# Refining a minibinder against a 3D domain-containing protein

The target is a 3D domain-containing protein from Pseudonocardiaceae, or possibly one domain of it: MPNAVGTITFYAAEDNDPPGSREIAFPEVLHGRAGGTGTFADPLTFAAADGVFAPGTRIYVPDVKRYFILEDTCATCSGSHIDLWVGPATDSAVLDCEDALTHDDARPYEVAPPPTLPVTPGDLYRSGTCFKP

The starting design is a 72-residue minibinder: QPQHGNEAAIIARAARIARLFDTLPPDKQQAFIAEFREELRELGRGFEGYESWELVRVLKRIERRVRDLAAQ

Backbone model:
Amino acid sequence: MPNAVGTITFYAAEDNDPPGSREIAFPEVLHGRAGGTGTFADPLTFAAADGVFAPGTRIYVPDVKRYFILEDTCATCSGSHIDLWVGPATDSAVLDCEDALTHDDARPYEVAPPPTLPVTPGDLYRSGTCFKP
Amino acid sequence: QPQHGNEAAIIARAARIARLFDTLPPDKQQAFIAEFREELRELGRGFEGYESWELVRVLKRIERRVRDLAAQ
């Protein structure tokens, strides 16, 4: 059951700082750099404001049917705002996907979720295709 | 609380945009300004009605476009 509510935004290698980067603030946590498949065992990278989540915190985001793990920081985030890795794509269409996935209002997610939730694995954006909830 | 980390990240992105814009020939500079007239107007007003994440989304689009123009 969701136990948190916050702004959910998205990022890819294309729009990272600097552009093209997959570097993460906590490479020791799991992937070394931004990655994952979105399963419980191999969650995707997410970022949040420094100090809000302990590195290695796992979440589940129903909007995108994937697990994420805290491995990065988001300098422009605050509070419960989470920034979700969509994949290593560098084409401009990834920005359209991020916009399509982003809601104007706060969205529910689950911190410390059970391993049994439904998963659509893989990148949220890949080769011109954006995940459709 | 101070938002120097937030502001610093936004400023760094804006600085990358400005450096690339300065490399464009005048016709591309004018095309860019015409394309982003509303966004540039909002920047001049300081984004008083915007959350940081909304500003970041605008800047990401602007940065991509100036990179594309610079690569032509």

The site is acidic. Target Glu14, Asp15, Glu98, Asp96 and Asp99 lie on helices, with Leu95 offering a nonpolar surface among them, and threonine-rich strands and loops lie alongside. The binder approaches mainly with its third helix, helped by its first. All structures and outcomes here are model predictions, not experimental results. Mutations always refer to the binder.

## Variant 1: R16Y and R67E

Binder Arg16 forms a salt bridge with target Asp17, while Arg67 pairs with Glu14 and rests on Pro19. When it comes to R16Y with R67E, predicted binding gets much worse.

The model finds no reliable pose. Two positive charges are gone, and Glu67 would probably repel target Glu14. The starting design remains the current lead.

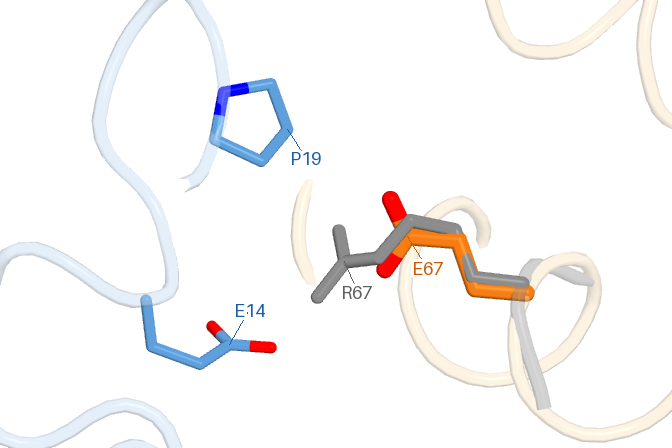
R67E overlaid on the earlier pose near target Glu14 and Pro19, with the old side chain gray, the new one orange and target residues blue. The close-ups each come from a single predicted structure, whose polar contacts are dashed; the discussion ignores those that don't recur across predictions.

## Variant 2: R19S and R61F

Binder Arg19 has no lasting contact. Arg61 lies against target Leu95 and forms salt bridges with Asp96 and Asp99. What R19S and R61F produce is tighter predicted binding.

Ser19 also stays clear, and Phe61 packs against Leu95 and Asp99. Nearby, binder Arg57 gains a salt bridge to Asp104 and Lys60 reaches Leu95, while Arg64 trades Glu14 and Thr90 for a hydrogen bond to the Ser92 backbone. Better covering of Leu95 may outweigh the lost charge pairs. Both mutations enter the current lead.

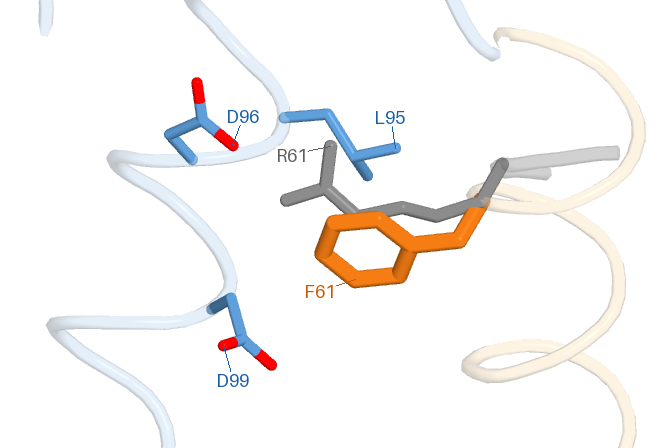
R61F beside target Leu95, Asp96 and Asp99.

## Variant 3: H4Y and W53Q

Binder His4 makes no consistent contact, whereas Trp53 lies across target Thr7, Thr9 and His81. With H4Y and W53Q, predicted affinity falls far below the current lead's.

No convincing complex emerges. Small, polar glutamine probably cannot replace tryptophan's broad, flat packing surface.

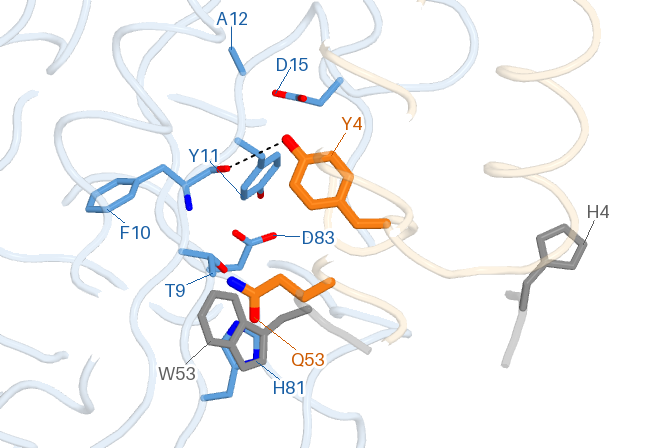
W53Q and H4Y with target residues including Thr9, Tyr11 and His81.

## Variant 4: R57Q and E63Q

Binder Arg57 pairs with target Asp99 and Asp104 and leans on Thr102. Glu63 only grazes Pro19. Compared with the current lead, the binder carrying R57Q and E63Q shows a large loss of predicted affinity.

Its placement is uncertain. Neutral glutamine cannot form Arg57's salt bridges, a likely cause, though Glu63 may matter too.

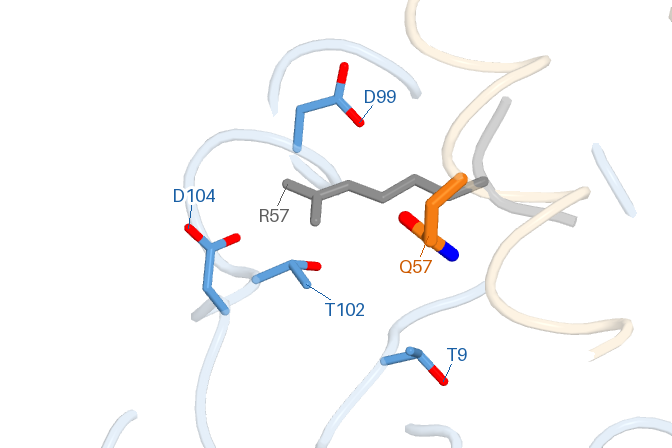
R57Q near target Thr9, Asp99, Thr102 and Asp104.

## Variant 5: W53L and K60Y

Binder Trp53 covers target Thr7, Thr9 and His81. Lys60 pairs with Asp15 and Glu98, hydrogen-bonds to the Phe10 backbone and touches Leu95. We try W53L with K60Y, and modelled binding drops sharply.

The binder docks differently: Leu53 meets target Gly56, and Tyr60 meets Phe26, Pro55 and the Gly51 backbone. Losing both the large ring and the charged amine probably leaves too little to hold the original site.

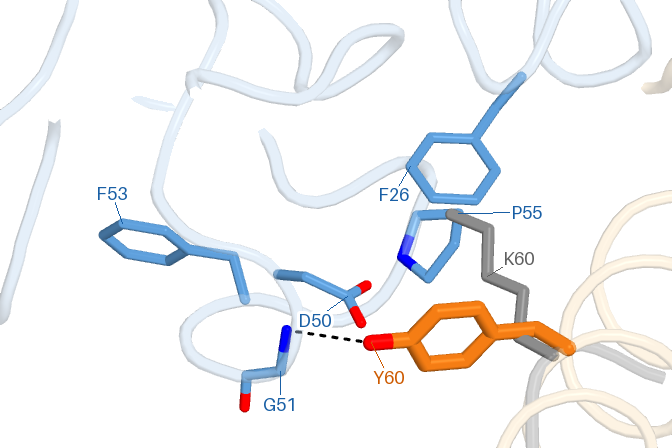
K60Y, with the old binder overlaid on the new pose, near target Phe26, Gly51 and Pro55.

## Variant 6: H4Q and F61R

Binder His4 has no regular partner, and Phe61 rests on target Leu95 and Asp99. When it comes to H4Q with F61R, predicted binding gets worse.

Gln4 stays unengaged. Arg61 restores the salt bridges to Asp96 and Asp99, but binder Lys60 loses Leu95. This mirrors variant 2 and suggests that, in this pose, packing at position 61 is worth more than charge.

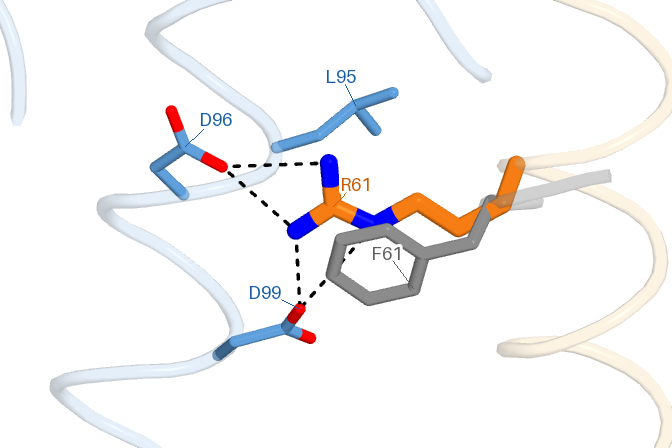
F61R beside target Leu95, Asp96 and Asp99.

## Variant 7: R57D and R64K

Binder Arg57 bridges target Asp99 and Asp104. Arg64 packs on Ser92 and Leu95, hydrogen-bonds to the Ser92 backbone and pairs with Asp96. R57D and R64K produce much weaker predicted binding.

The model cannot settle on a pose. Asp57 would face two like charges, which could suffice, so whether lysine can serve at 64 remains open.

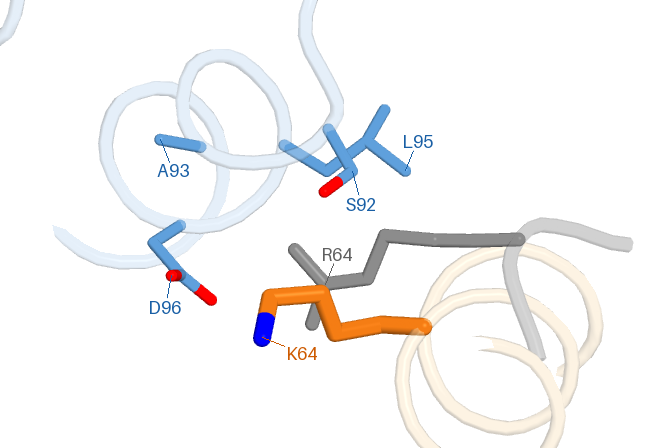
R64K near target Ser92, Ala93, Leu95 and Asp96.

## Variant 8: Q1E and R64D

Binder Gln1 brushes target Asp17, and Arg64 engages Ser92, Leu95 and Asp96. With Q1E and R64D, computed affinity is greatly decreased relative to the current lead.

No dependable arrangement appears. Both mutations add negative charge near target acids, and short Asp64 probably also forfeits arginine's packing.

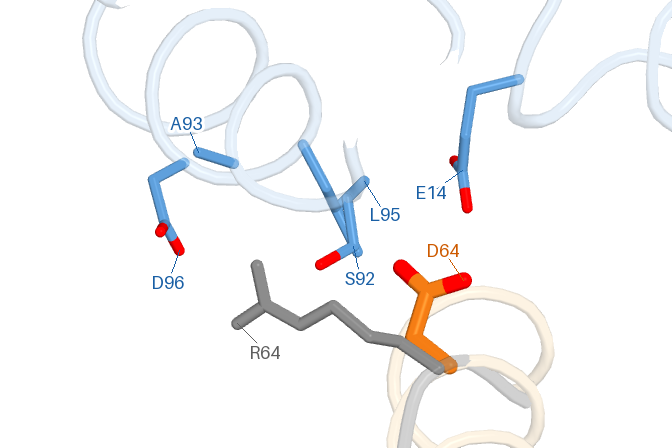
R64D overlaid on the earlier pose near target Glu14, Ser92, Leu95 and Asp96.

## Variant 9: R13K and R57N

Binder Arg13 hydrogen-bonds to the backbone of target Asp15, and Arg57 holds Asp99 and Asp104. Compared with the current lead, the binder carrying R13K and R57N loses much of its predicted affinity.

The docking is again unreliable. Lys13 keeps its charge, but Asn57 is short and neutral. Three different replacements now implicate Arg57, although none is tested alone.

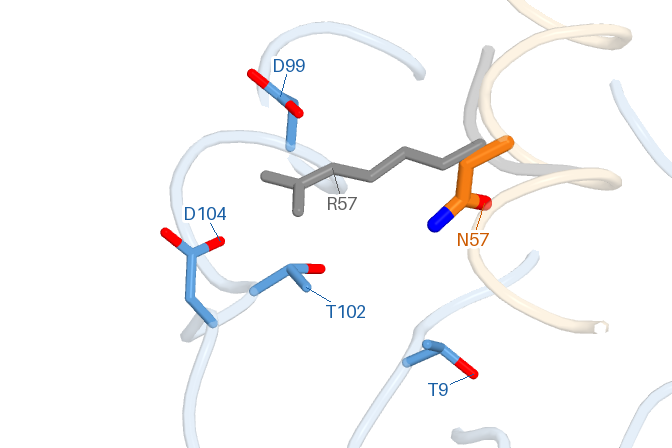
R57N overlaid on the earlier pose near target Asp99, Thr102 and Asp104.

## Variant 10: S52T and E63V

Binder Ser52 lightly touches target Thr76, as Glu63 does Pro19. We try S52T with E63V, and modelled binding drops steeply.

No trustworthy pose results, which such faint contacts do not explain. Threonine and valine both branch at the beta carbon and might destabilize the third helix.

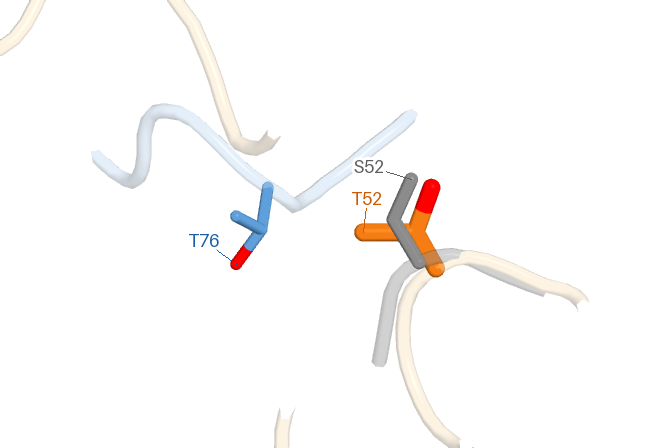
S52T overlaid on the earlier pose beside target Thr76.

## Variant 11: A12D and R64Q

Binder Ala12 sits at the fringe of target Asp17, while Arg64 contacts Ser92, Leu95 and Asp96. When it comes to A12D with R64Q, predicted binding gets far worse.

The complex is poorly defined. Gln64 cannot form the Asp96 salt bridge, and Asp12 may add repulsion from Asp17.

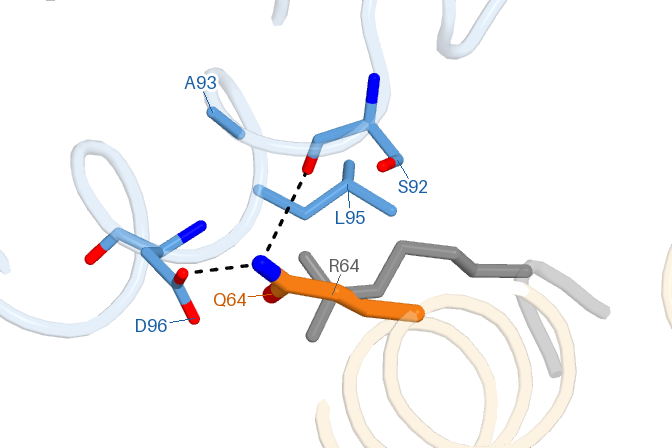
R64Q near target Ser92, Ala93, Leu95 and Asp96.

## Variant 12: Q1N and V56A

Binder Gln1 skims target Asp17, and Val56 packs against Thr76. What Q1N and V56A produce is weaker predicted binding.

Asn1 loses touch, while Ala56 still meets Thr76, presumably covering less of it. Binder Arg64 also shifts toward Glu14, Thr90 and Asp91, giving up its bonds to Ser92 and Asp96. Either change could contribute.

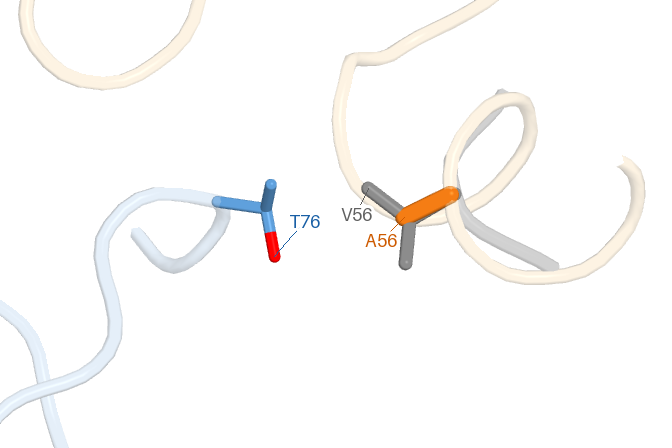
V56A beside target Thr76.

## Variant 13: H4N and R64A

Binder His4 has no stable contact, and Arg64 spans target Ser92, Leu95 and Asp96. With H4N and R64A, predicted affinity lies far below the current lead's.

The model offers no firm placement. Alanine lacks arginine's reach, charge and hydrogen-bond donors, making position 64 the likelier cause.

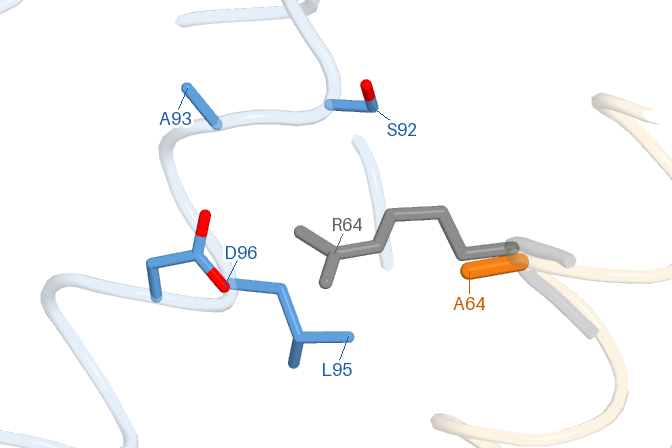
R64A overlaid on the earlier pose near target Ser92, Leu95 and Asp96.

## Variant 14: A31E and F61L

Binder Ala31, on the second helix, makes no sustained contact. Phe61 packs on target Leu95 and Asp99. Compared with the current lead, the binder carrying A31E and F61L shows a gain in predicted affinity.

Glu31 stays off the target, Leu61 keeps only Asp99, and the pose shifts. Binder Pro2 now meets Glu23, and His4 packs on Tyr11 and Cys74. Binder Arg13 and Arg16 lose their bonds to Asp15 and Asp17, and Asn6 leaves Thr76. The smaller leucine may permit this reseating, though Glu31's role is not isolated. Both mutations carry forward.

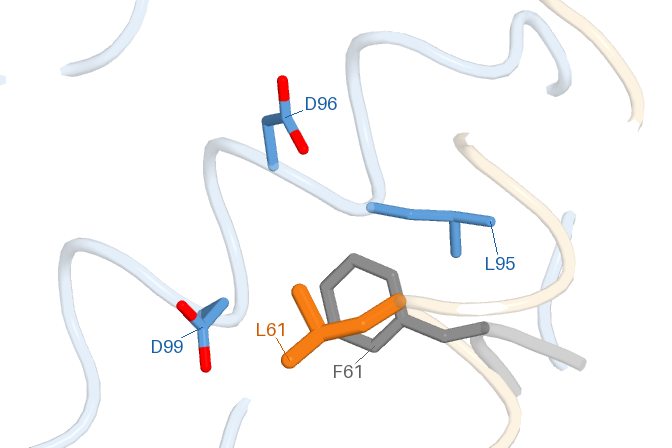
F61L beside target Leu95, Asp96 and Asp99.

## Variant 15: K60S and R67F

Binder Lys60 engages target Phe10, Asp15, Leu95 and Glu98. Arg67 now pairs with Glu14, hydrogen-bonds to the Thr90 backbone and touches Ser92. We try K60S with R67F, and modelled binding falls heavily.

No credible pose remains. Neither replacement is charged, so losing salt bridges at both positions is the probable reason.

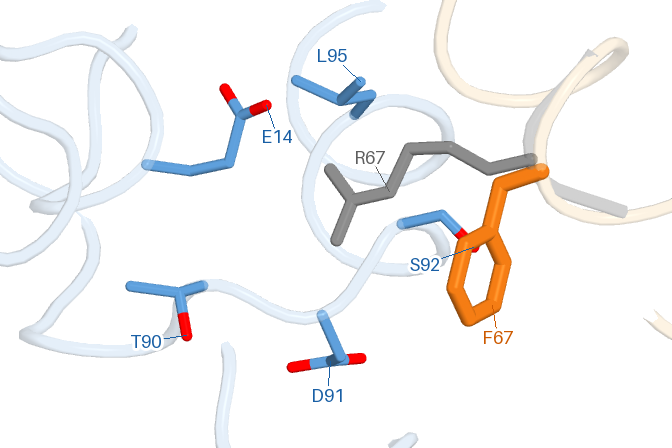
R67F overlaid on the earlier pose near target Glu14, Thr90 and Ser92.

## Variant 16: N6S and S52L

Binder Asn6 just reaches target Ala75, and Ser52 now packs on Thr76. When it comes to N6S with S52L, predicted binding gets better.

Ser6 and Leu52 keep the same partners. Binder Gln3 gains Ala75, His4 hydrogen-bonds to Asn16, and Arg16 rests on Pro19, while Pro2 leaves Glu23. Leucine suits helices and may cover Thr76 better; serine may help the N-terminal loop settle. The pair joins the current lead.

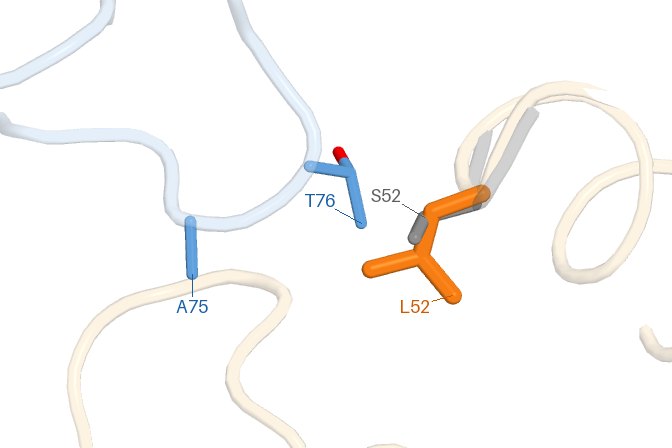
S52L beside target Ala75 and Thr76.

## Variant 17: R16I and E63F

Binder Arg16 lies on target Pro19. Glu63 packs against Leu95, close to the like-charged Glu14. R16I and E63F produce far weaker predicted binding.

The pose becomes uncertain despite the removal of an apparent repulsion. The contacts do not explain this well. Arg16's charge may help near an acidic surface, or Glu63 may steady neighbouring binder side chains.

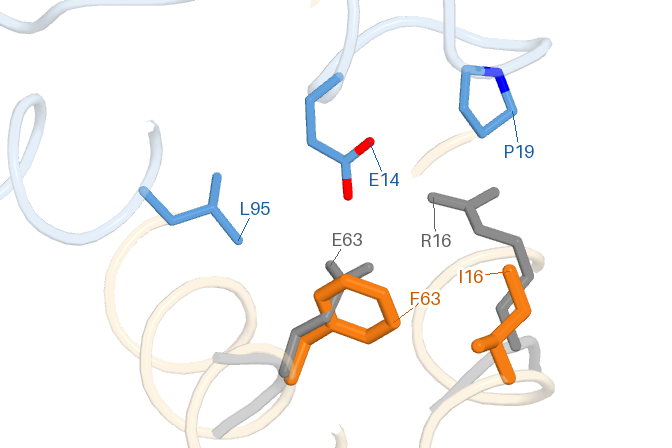
E63F and R16I near target Glu14, Pro19 and Leu95.

## Variant 18: P25S and L61R

Binder Pro25 sits in a loop without persistent contact, and Leu61 touches target Asp99. With P25S and L61R, predicted affinity roughly matches the current lead's.

Ser25 stays clear, Arg61 adds a salt bridge to Asp99, and binder Pro2 regains Glu23. Again, a charge pair at 61 brings no evident advantage, perhaps because water competes for it. The current lead is kept.

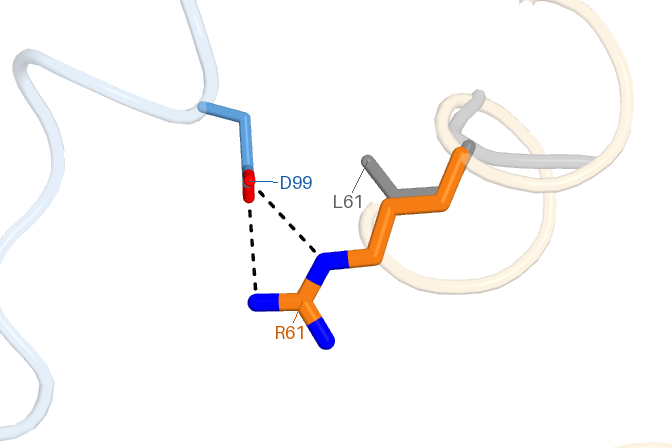
L61R beside target Asp99.

## The resulting design

Variant 16 is the best overall, with a confidently modelled interface and predicted binding far better than the start's.

It carries N6S, R19S, A31E, S52L and R61L: QPQHGSEAAIIARAARIASLFDTLPPDKQQEFIAEFREELRELGRGFEGYELWELVRVLKLIERRVRDLAAQ

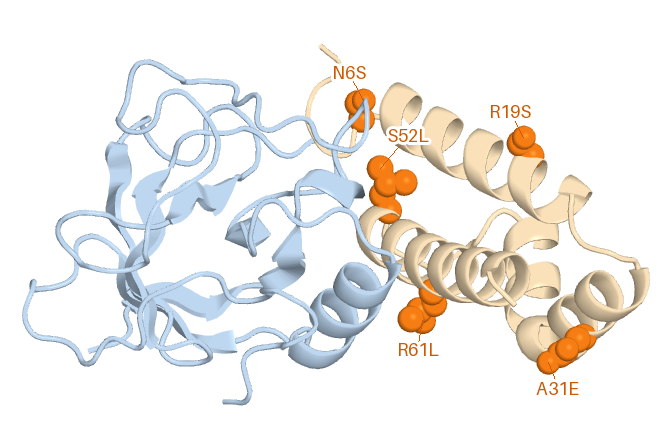
The final complex, with the target pale blue, the binder pale orange and side chains that differ from the start as orange spheres.

## What this target wants

Because mutations come in pairs, these preferences are inferences. The predictions favor long, positive side chains along the binder's third helix: Arg57 for target Asp99 and Asp104, Lys60 for Asp15 and Glu98, Arg64 for Asp96 and Ser92, and Arg67 for Glu14. On the first helix, Arg13 pairs with Glu14 and Asp15, and Arg16 covers Pro19.

They also favor a broad aromatic at binder position 53 over target Thr7, Thr9 and His81, and Leu52 beside Thr76, with Val56 retained. Binder His4 adds packing on Tyr11 and Cys74 and hydrogen bonds to Asn16 and Asp83. Position 61 needs no charge: leucine serves, and arginine does about as well in the final background.

The predictions disfavor neutralizing or reversing the positive charges at 57, 60, 64 and 67, shrinking Trp53, or adding acids opposite the target's own. They also argue for keeping binder Glu63, since every variant replacing it fares far worse in the model, despite its nearness to target Glu14.